A glutamine on a surface loop of the putative Campylobacter heat shock protein HslJ sits where both chains of this antibody Fv converge, with a helix to one side and an aromatic strand surface to the other.

Target: MKTLYLLPLMFFLYFFTACSSNADEANGQENLILKENQILNIEKISINGKIYDAKSAESKPNINFGADKFYGYSGCNRFFGSYQKNSKSMSIEDQSVASTQMLCHPLEVMEFEHLFLTNLQGNFKISYENDKLILDNGTMKIFFE

Starting Fv: VH: QVQLVQSGAEVKKPGSSVKVSCKASGGDFGLSAISWVRQAPGQGLEWMGWIVAYFGRLNYAQKFQGRVIITADESSNTAYMELNSLKSEDTAVYYCAKGRDRSELPEDDRDDDAFQIWGQGTMVTVSS VL: DIVLTQTPLSLPVSLGDQASISCRSSQSLLDDILNDFLHWYLQKPGQSPKLLIYKVSNRLSGVPDRFSGSGSGTDFTLKISRVEAEDLGVYFCSQGLGSTSWTFGAGTKLELK

Predicted starting complex, target first:
């Protein structure tokens, strides 16, 4: 089943050294590439400046981005959704993320998951700091490892 | 393992309402998703909605939107389903149901939130 | 909304027969992880439903290995290799992605000839 991943046409990855191009706009847009089809571990999130993590979770929260869909773990539950992206941002429709609804311990894992999933919506700016991905929708920042 | 114990059978007139209770015996009730599912006599199962009390999250099936109210009281570990404007078609057994806690499942089952725990059912009869 | 169509609605058998029950989804559930949240329940007379198979093919602990589930996309099957008396009752398929809505098939009654 996993061998059937839709290869991201991260067309930037296939021809990046190449040839092309030419377009000034393309250069700017290609600098902010969201890595696809790999597990991206989440270190922490910020909600309105306050930091939360799920270090006590059994497994690290994470996201895997496909071409137009994503899935991952939010500390207890698996979550799934669709997204759209361009060179500098990605967007998730409000209230569109689906997840399993199991209960875990300790309580701070469930609180992290709730905050993360309920804020996983809207338009995220894609940036990198020290080669670590940051997604920022104005309310939540997601800091990746 | 958590048990779900429901209130007893009720007979109601058309146009009235019913409120069925579902008490959990153990577990972290407020963090659990509690669903309501009904079954008319001789018919299949019909999901009505769920609540996660601690976070104040609700979801209602579109068919019941506007008639169903799902609430919970964390202090008594009890969920409630209220159905208003009853019709004879609302005659059914009403169940509450949930998945088990992830830590209570064998490792091979931990990727599952299907309804493993069901209340005993509450028969609601709507007749004139 | 997803509609699950079960066939047959009634399945008469003799003990020891193989039984096969179909569940068809009105929309594709296909994704290698996401769309296979299809589950099977057995309801015996006077009892609440009991989960048998989750996520298409995974038997819940304690469910005999004579039960097997398969399928993907729109077409799903529950098979019982050798029907025993305790297997009689009504089988339901269901679909749900946890935090979203849930739907059930109309049921298949497995009964003695």
């Amino acid at each position: 089943m996993k061998t059937l991943y839709l290869l991201p046409l991260m067309f930037f990855l296939y021809f990046f050294t190449a040839c092309s191009s030419n377009a000034d706009e393309a250069n700017g847009q290609e600098n902010l590439i969201l890595k696809e089809n790999q597990i991206l571990n989440i270190e922490k999130i910020s909600i309105n400046g306050k930091i939360y993590d799920a270090k006590s979770a059994e497994s690290k929260p994470n996201i895997n981005f496909g071409a137009d869909k994503f899935y991952g773990y939010s500390g207890c539950n698996r979550f799934f959704g669709s997204y759209q992206k361009n060179s500098k941002s990605m967007s998730i429709e409000d209230q569109s993320v689906a997840s399993t609804q199991m209960l875990c311990h300790p309580l701070e894992v469930m609180e992290f998951e709730h905050l993360f999933l309920t804020n996983l919506q809207g338009n995220f700016k894609i940036s990198y700091e020290n080669d670590k991905l940051i997604l920022d929708n104005g309310t939540m920042k997601i800091f990746f490892e | 393992q958590v048990q779900l114990v429901q209130s007893g059978a009720e007979v109601k007139k058309p146009g009235s309402s019913v409120k069925v209770s579902c008490k959990a015996s153990g577990g972290d009730f407020g963090l659990s998703a509690i669903s309501w599912v009904r079954q008319a006599p001789g018919q299949g199962l019909e999901w009505m909605g769920w609540i996660v009390a601690y976070f104040g999250r609700l979801n209602y099936a579109q068919k019941f939107q506007g008639r169903v109210i799902i609430t919970a009281d964390e202090s008594s570990n009890t969920a409630y389903m209220e159905l208003n404007s009853l019709k004879s078609e609302d005659t059914a057994v009403y169940y509450c149901a949930k998945g088990r806690d992830r830590s209570e499942l064998p490792e091979d089952d931990r990727d599952d939130d299907a309804f493993q725990i069901w209340g005993q059912g509450t028969m609601v009869t709507v007749s004139s | 909304d997803i509609v699950l169509t079960q066939t047959p609605l009634s399945l008469p058998v003799s003990l020891g027969d193989q039984a096969s029950i179909s569940c068809r989804s009105s929309q594709s559930l296909l994704d290698d992880i996401l769309n296979d949240f299809l589950h099977w329940y057995l309801q015996k007379p006077g009892q609440s439903p009991k989960l048998l198979i989750y996520k298409v093919s995974n038997r819940l602990s304690g469910v005999p290995d004579r039960f097997s589930g398969s399928g993907s996309g729109t077409d799903f099957t529950l098979k019982i290799s050798r029907v025993e008396a305790e297997d009689l009752g009504v089988y339901f398929c269901s679909q749900g992605l946890g935090s979203t809505s849930w739907t059930f098939g109309a049921g298949t009654k497995l009964e003695l000839k």

Numbering runs sequentially along each chain, so that glutamine is target Gln101. All structures and binding changes come from a model's predictions, with nothing measured. Each round is compared with the parent sequence, the best design up to that point.

## Round 1: heavy-chain L31W/F55L

By the model's reckoning, heavy-chain L31W/F55L binds far more weakly than the parent sequence. In CDR-H1, Trp31 keeps the leucine's contacts with target Leu103 and Met110 but loses Leu107. In CDR-H2, Phe55 lies across the target helix at Met110, Glu111 and His114, whereas Leu55 reaches only His114. Heavy-chain Tyr54 and Arg57 also let go, suggesting a general loosening along the helix.

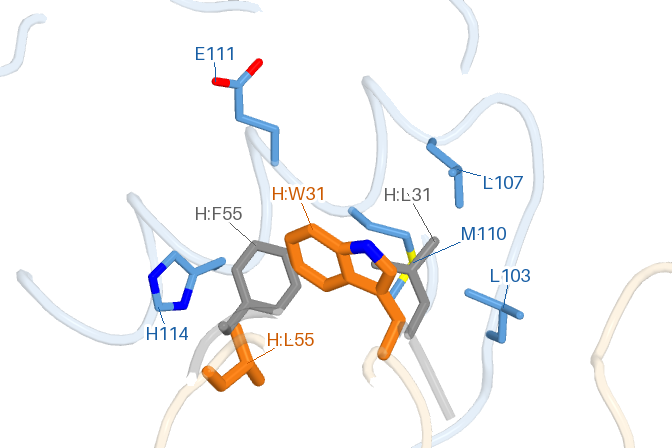
Heavy-chain L31W/F55L near target Leu103, Leu107, Met110, Glu111 and His114, with old side chains gray, new ones orange and the target blue. These views use one predicted model apiece and draw its polar contacts as dashes; the text follows the consensus of the predictions, so the two can differ.

## Round 2: heavy-chain R57T, light-chain L34G

If we introduce heavy-chain R57T with light-chain L34G, predicted binding is looser. Arg57 rests against target His114, which the short threonine only grazes, and Gly34 in CDR-L1 gives up the leucine's hydrophobic contact with target Phe80. Either loss could be responsible.

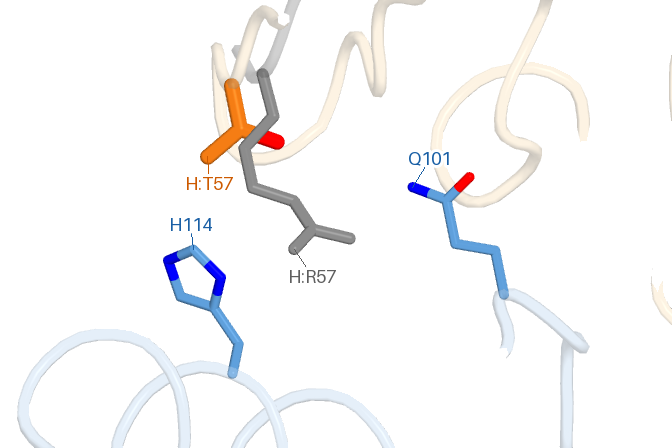
Heavy-chain R57T with target Gln101 and His114.

## Round 3: heavy-chain D113E, light-chain L97W

Next comes heavy-chain D113E with light-chain L97W, and modelled binding is much weaker. In CDR-H3, Glu113 preserves the aspartate's contact with target Thr100 and hydrogen bond to the Gln101 backbone, and adds Met102. In CDR-L3, Trp97 trades target Ala98 for Phe80. Heavy-chain Ala33, Phe55 and Arg57 all lose contacts, so the added bulk may unseat the rest of the interface.

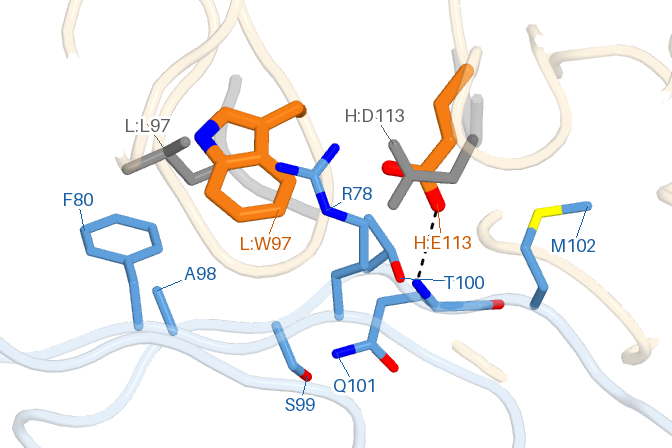
Heavy-chain D113E and light-chain L97W with target Phe80, Ala98, Thr100, Gln101 and Met102.

## Round 4: heavy-chain F55L

If heavy-chain F55L is made alone, the Fv is expected to bind far worse. The model cannot place this variant reliably, so there are no new contacts to read. Leucine is still hydrophobic, so the helix probably needs the broad, flat ring. This mutation could account for round 1 by itself, leaving the effect of L31W unknown.

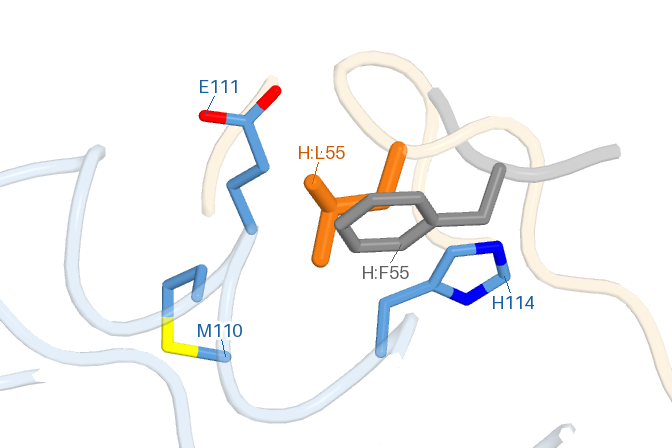
Heavy-chain F55L with target Met110, Glu111 and His114.

## Round 5: heavy-chain W50L

Bearing heavy-chain W50L, the Fv binds with about the same predicted strength. Leucine touches target Gln101 as the tryptophan does, so this CDR-H2 position seems not to need a large ring. The parent sequence stays.

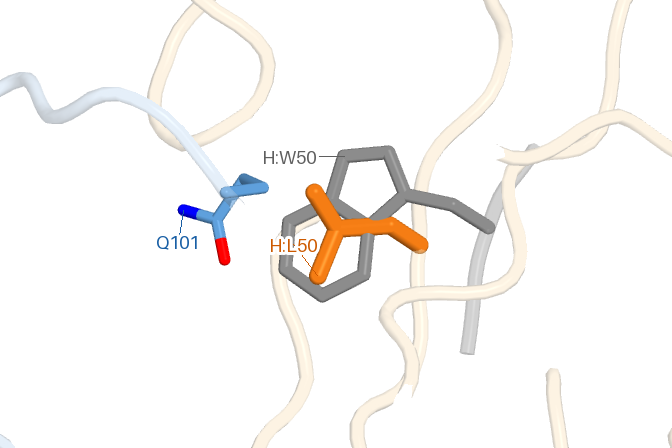
Heavy-chain W50L with target Gln101.

## Round 6: light-chain S99G

The model rates light-chain S99G a far weaker binder. This CDR-L3 serine pairs backbone to backbone with target Ser99, hydrogen-bonds to that backbone through its side chain, and touches Gln101. Glycine only skims the loop, the pose shifts, and heavy-chain Asp113 loses its bond to the Gln101 backbone. New contacts elsewhere do not compensate. The small hydroxyl side chain probably holds the two loops in register.

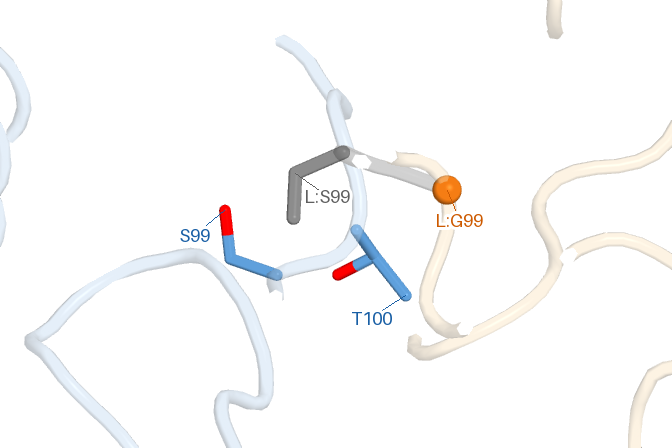
Light-chain S99G with target Ser99 and Thr100, the old binder laid onto the new pose.

## Round 7: heavy-chain R102K, light-chain T100K

With heavy-chain R102K and light-chain T100K, we see tighter predicted binding, and this becomes the parent sequence. In CDR-H3, Lys102 loses the arginine's salt bridge to target Glu58 but keeps the hydrogen bonds to the Cys76 and Leu103 backbones and the contacts with Met102 and Cys104. In CDR-L3, Lys100 still touches target Ala98, and its longer reach adds a hydrogen bond to the Gln95 backbone. That bond may help, but the mutations are never tested separately.

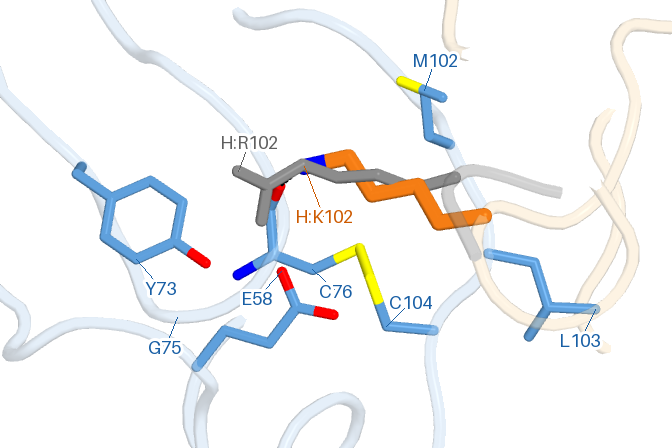
Heavy-chain R102K with target Glu58, Cys76, Met102, Leu103 and Cys104.

## Round 8: heavy-chain D113M, light-chain G98Y

For heavy-chain D113M with light-chain G98Y, computed binding falls far below that of the parent sequence. Met113 lacks the aspartate's carboxylate and loses hold of target Thr100 and Gln101. The backbone of CDR-L3 Gly98 hydrogen-bonds to target Ser99 and Gln101, whereas Tyr98 merely leans on Gln101. Both mutations remove polar links to the same loop, a plausible cause.

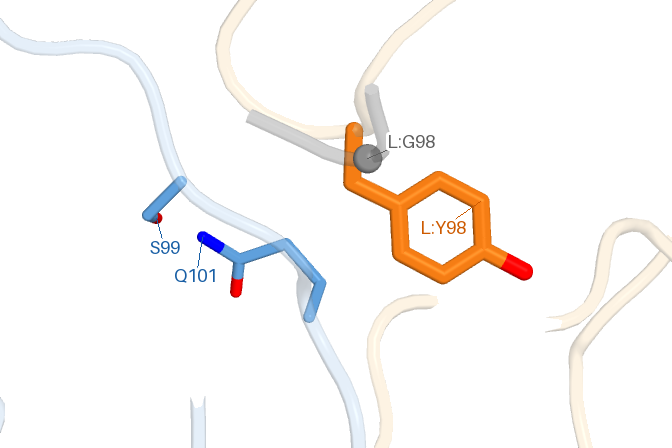
Light-chain G98Y with target Ser99 and Gln101.

## Round 9: heavy-chain R57M

If heavy-chain R57M is made, the Fv should bind worse, according to the model. Methionine still lies against target His114, so the contacts do not explain the drop. Arginine's charge or flat guanidinium group may matter.

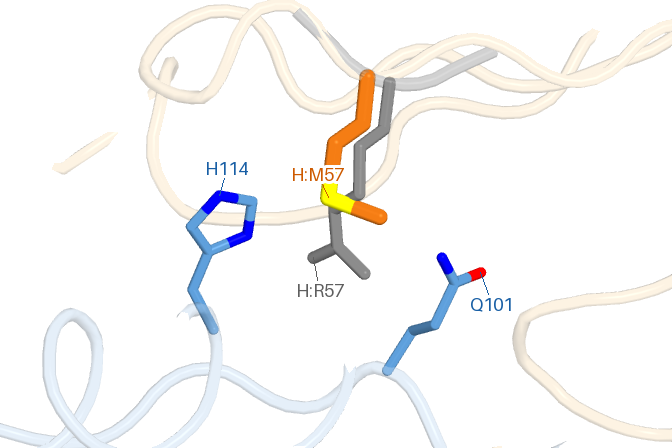
Heavy-chain R57M with target Gln101 and His114.

## Round 10: light-chain D36Y

Carrying light-chain D36Y, the Fv has essentially unchanged predicted binding, and the parent sequence stays. In CDR-L1, Asp36 forms a salt bridge with target Arg78, while tyrosine finds no stable partner. Light-chain Lys55 also no longer sits close to Arg78, and relief of that repulsion may offset the loss.

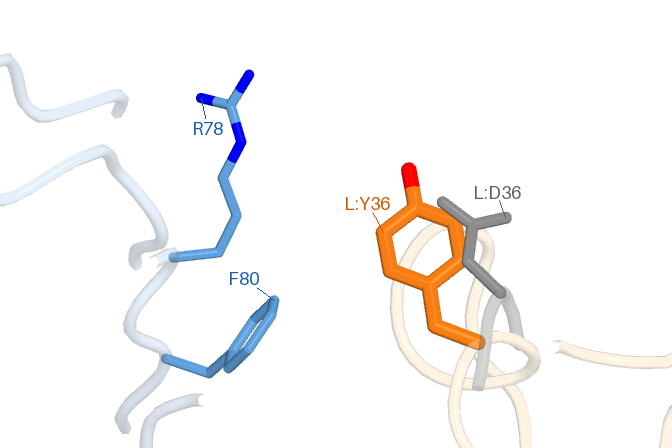
Light-chain D36Y with target Arg78 and Phe80.

## Round 11: heavy-chain Y54F, light-chain I33Q

By the model's reckoning, heavy-chain Y54F with light-chain I33Q is a much weaker binder. Phe54 still meets target Leu107 but lacks the hydroxyl that bonds to Glu111. In CDR-L1, Gln33 exchanges isoleucine's hydrophobic contact with target Phe80 for a hydrogen bond and contact with Tyr71. The pose shifts, and with both flanks altered we cannot assign the blame.

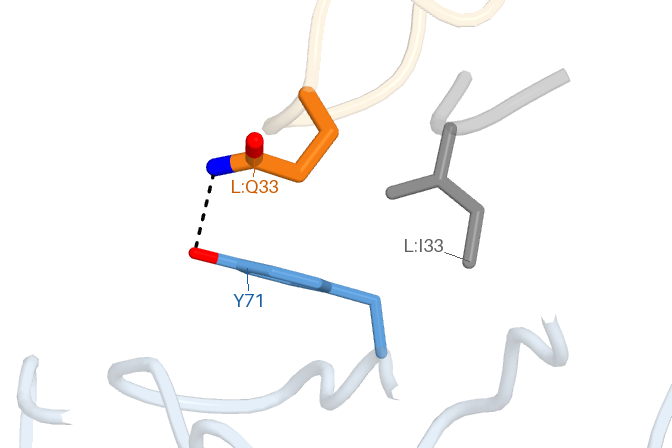
Light-chain I33Q with target Tyr71, the old binder laid onto the new pose.

## Round 12: heavy-chain F55M/D113F

If we introduce heavy-chain F55M/D113F, predicted binding is far looser. No trustworthy pose emerges. The variant removes both the ring on the target helix and the carboxylate at the Gln101 backbone; the result fits earlier rounds at these positions without separating them.

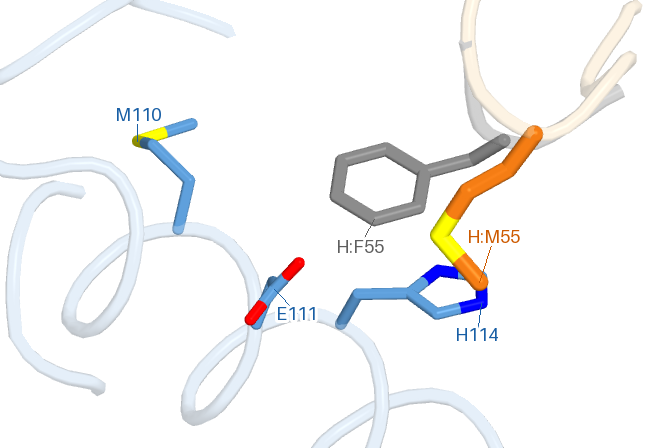
Heavy-chain F55M with target Met110, Glu111 and His114, the variant laid onto the earlier design's pose.

## Round 13: heavy-chain A33D, light-chain S99N

Here we have heavy-chain A33D with light-chain S99N, whose modelled binding is much weaker. In CDR-H1, Ala33 sits against target Gln101, which the charged aspartate hardly reaches. Asn99 hydrogen-bonds to the target backbone at Val97 and Ser99 but loses serine's backbone-to-backbone pairing. As with glycine, that pairing may depend on serine's fit, though Asp33 could also be at fault.

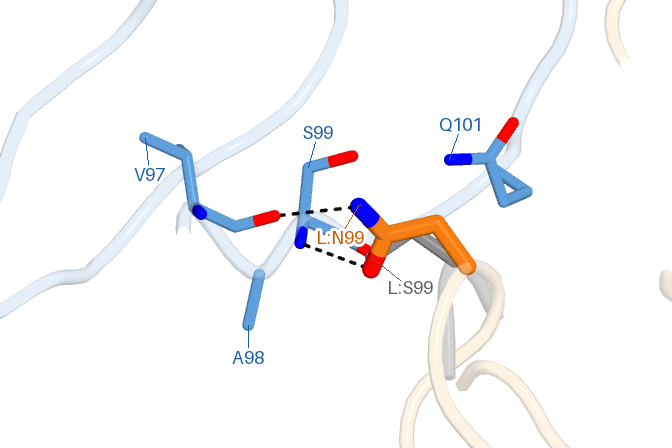
Light-chain S99N with target Val97, Ala98, Ser99 and Gln101.

## Round 14: heavy-chain R57E

Heavy-chain R57E is predicted to make the Fv bind worse. Glutamate keeps the contact with target His114 and even adds a hydrogen bond, so again the contacts offer no explanation. Threonine, methionine and glutamate all lack arginine's positive guanidinium, which may be what this position favors.

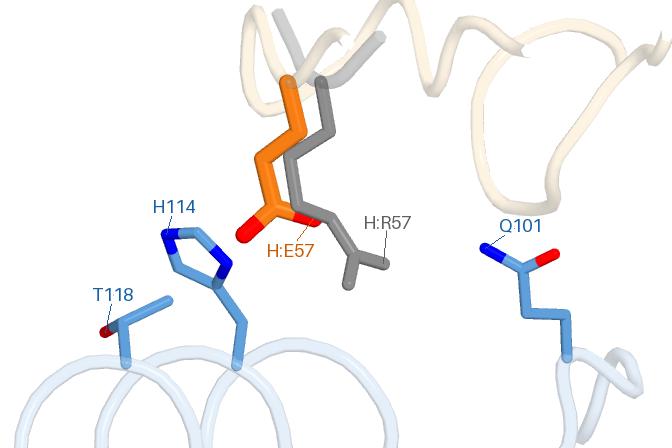
Heavy-chain R57E with target Gln101, His114 and Thr118.

## Round 15: heavy-chain G99K

Bearing heavy-chain G99K, the Fv binds more strongly in the model, and this becomes the parent sequence. Gly99, at the base of CDR-H3, has no lasting contact with the target, while lysine reaches Gln101. Its long side chain probably fills unused space beside the glutamine.

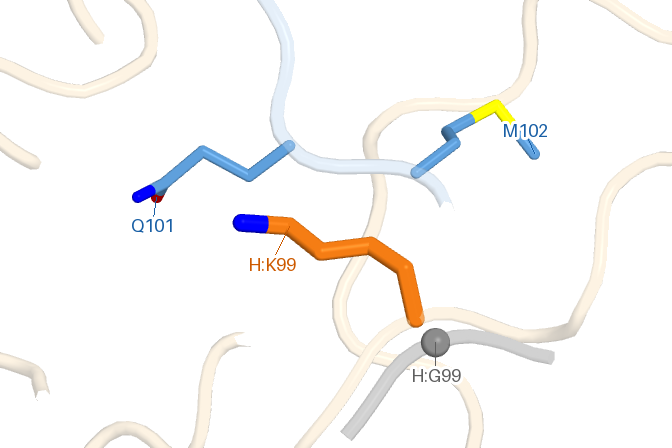
Heavy-chain G99K with target Gln101 and Met102.

## Round 16: heavy-chain D28G

The model puts heavy-chain D28G about level with the parent sequence, which stays. In CDR-H1, Asp28 touches target Leu103 and hydrogen-bonds to His105, whereas glycine just brushes Leu103. Those contacts apparently contribute little.

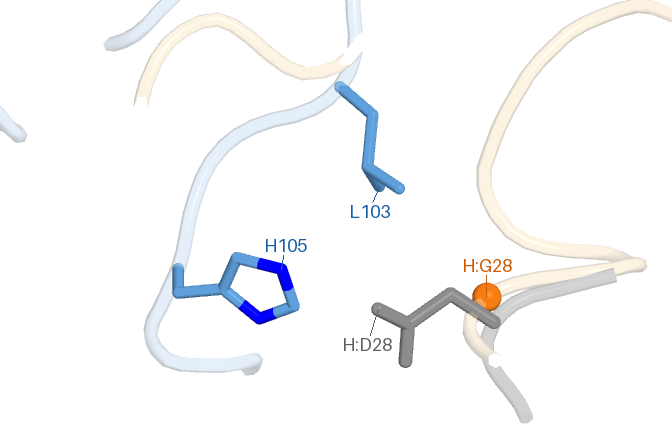
Heavy-chain D28G with target Leu103 and His105.

## What the target wants

The best design carries heavy-chain G99K/R102K and light-chain T100K. Its interface is confidently modelled, and it is predicted to bind better than the starting Fv.

Final Fv: VH: QVQLVQSGAEVKKPGSSVKVSCKASGGDFGLSAISWVRQAPGQGLEWMGWIVAYFGRLNYAQKFQGRVIITADESSNTAYMELNSLKSEDTAVYYCAKKRDKSELPEDDRDDDAFQIWGQGTMVTVSS VL: DIVLTQTPLSLPVSLGDQASISCRSSQSLLDDILNDFLHWYLQKPGQSPKLLIYKVSNRLSGVPDRFSGSGSGTDFTLKISRVEAEDLGVYFCSQGLGSKSWTFGAGTKLELK

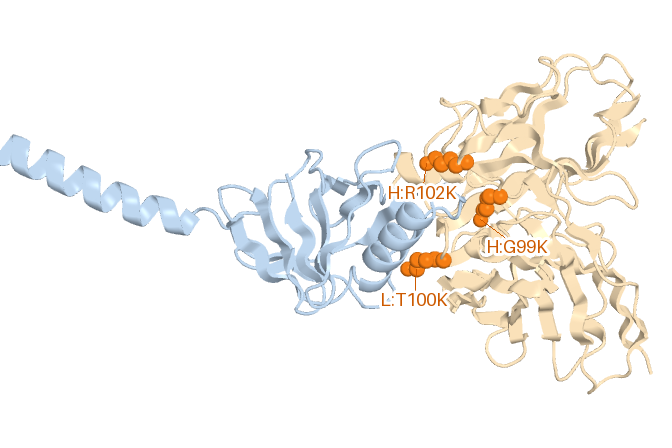
The final complex, with the target pale blue, the binder pale orange and side chains that differ from the start as orange spheres.

Along the target loop around Gln101, the predictions favor backbone hydrogen bonding and a close fit. Light-chain Ser99 should stay, and lysine at heavy-chain 99 improves predicted binding on its own. Lysines at heavy-chain 102 and light-chain 100, both reaching target backbone, are favored as a pair. Heavy-chain Asp113 and Ala33 and light-chain Leu97 and Gly98 look worth keeping, although they are only ever changed in combination.

On the target helix, the predictions favor an aromatic ring at heavy-chain 55 and arginine at 57. With less certainty, they favor heavy-chain Tyr54 at target Glu111, and hydrophobic light-chain residues 33 and 34 near target Phe80.

Heavy-chain 28 and 50 and light-chain 36 each tolerate the substitution tried. The changes to avoid are those that remove the ring from the helix or disturb the backbone pairing at the loop, since a new hydrogen bond or salt bridge elsewhere is no guarantee of better predicted binding.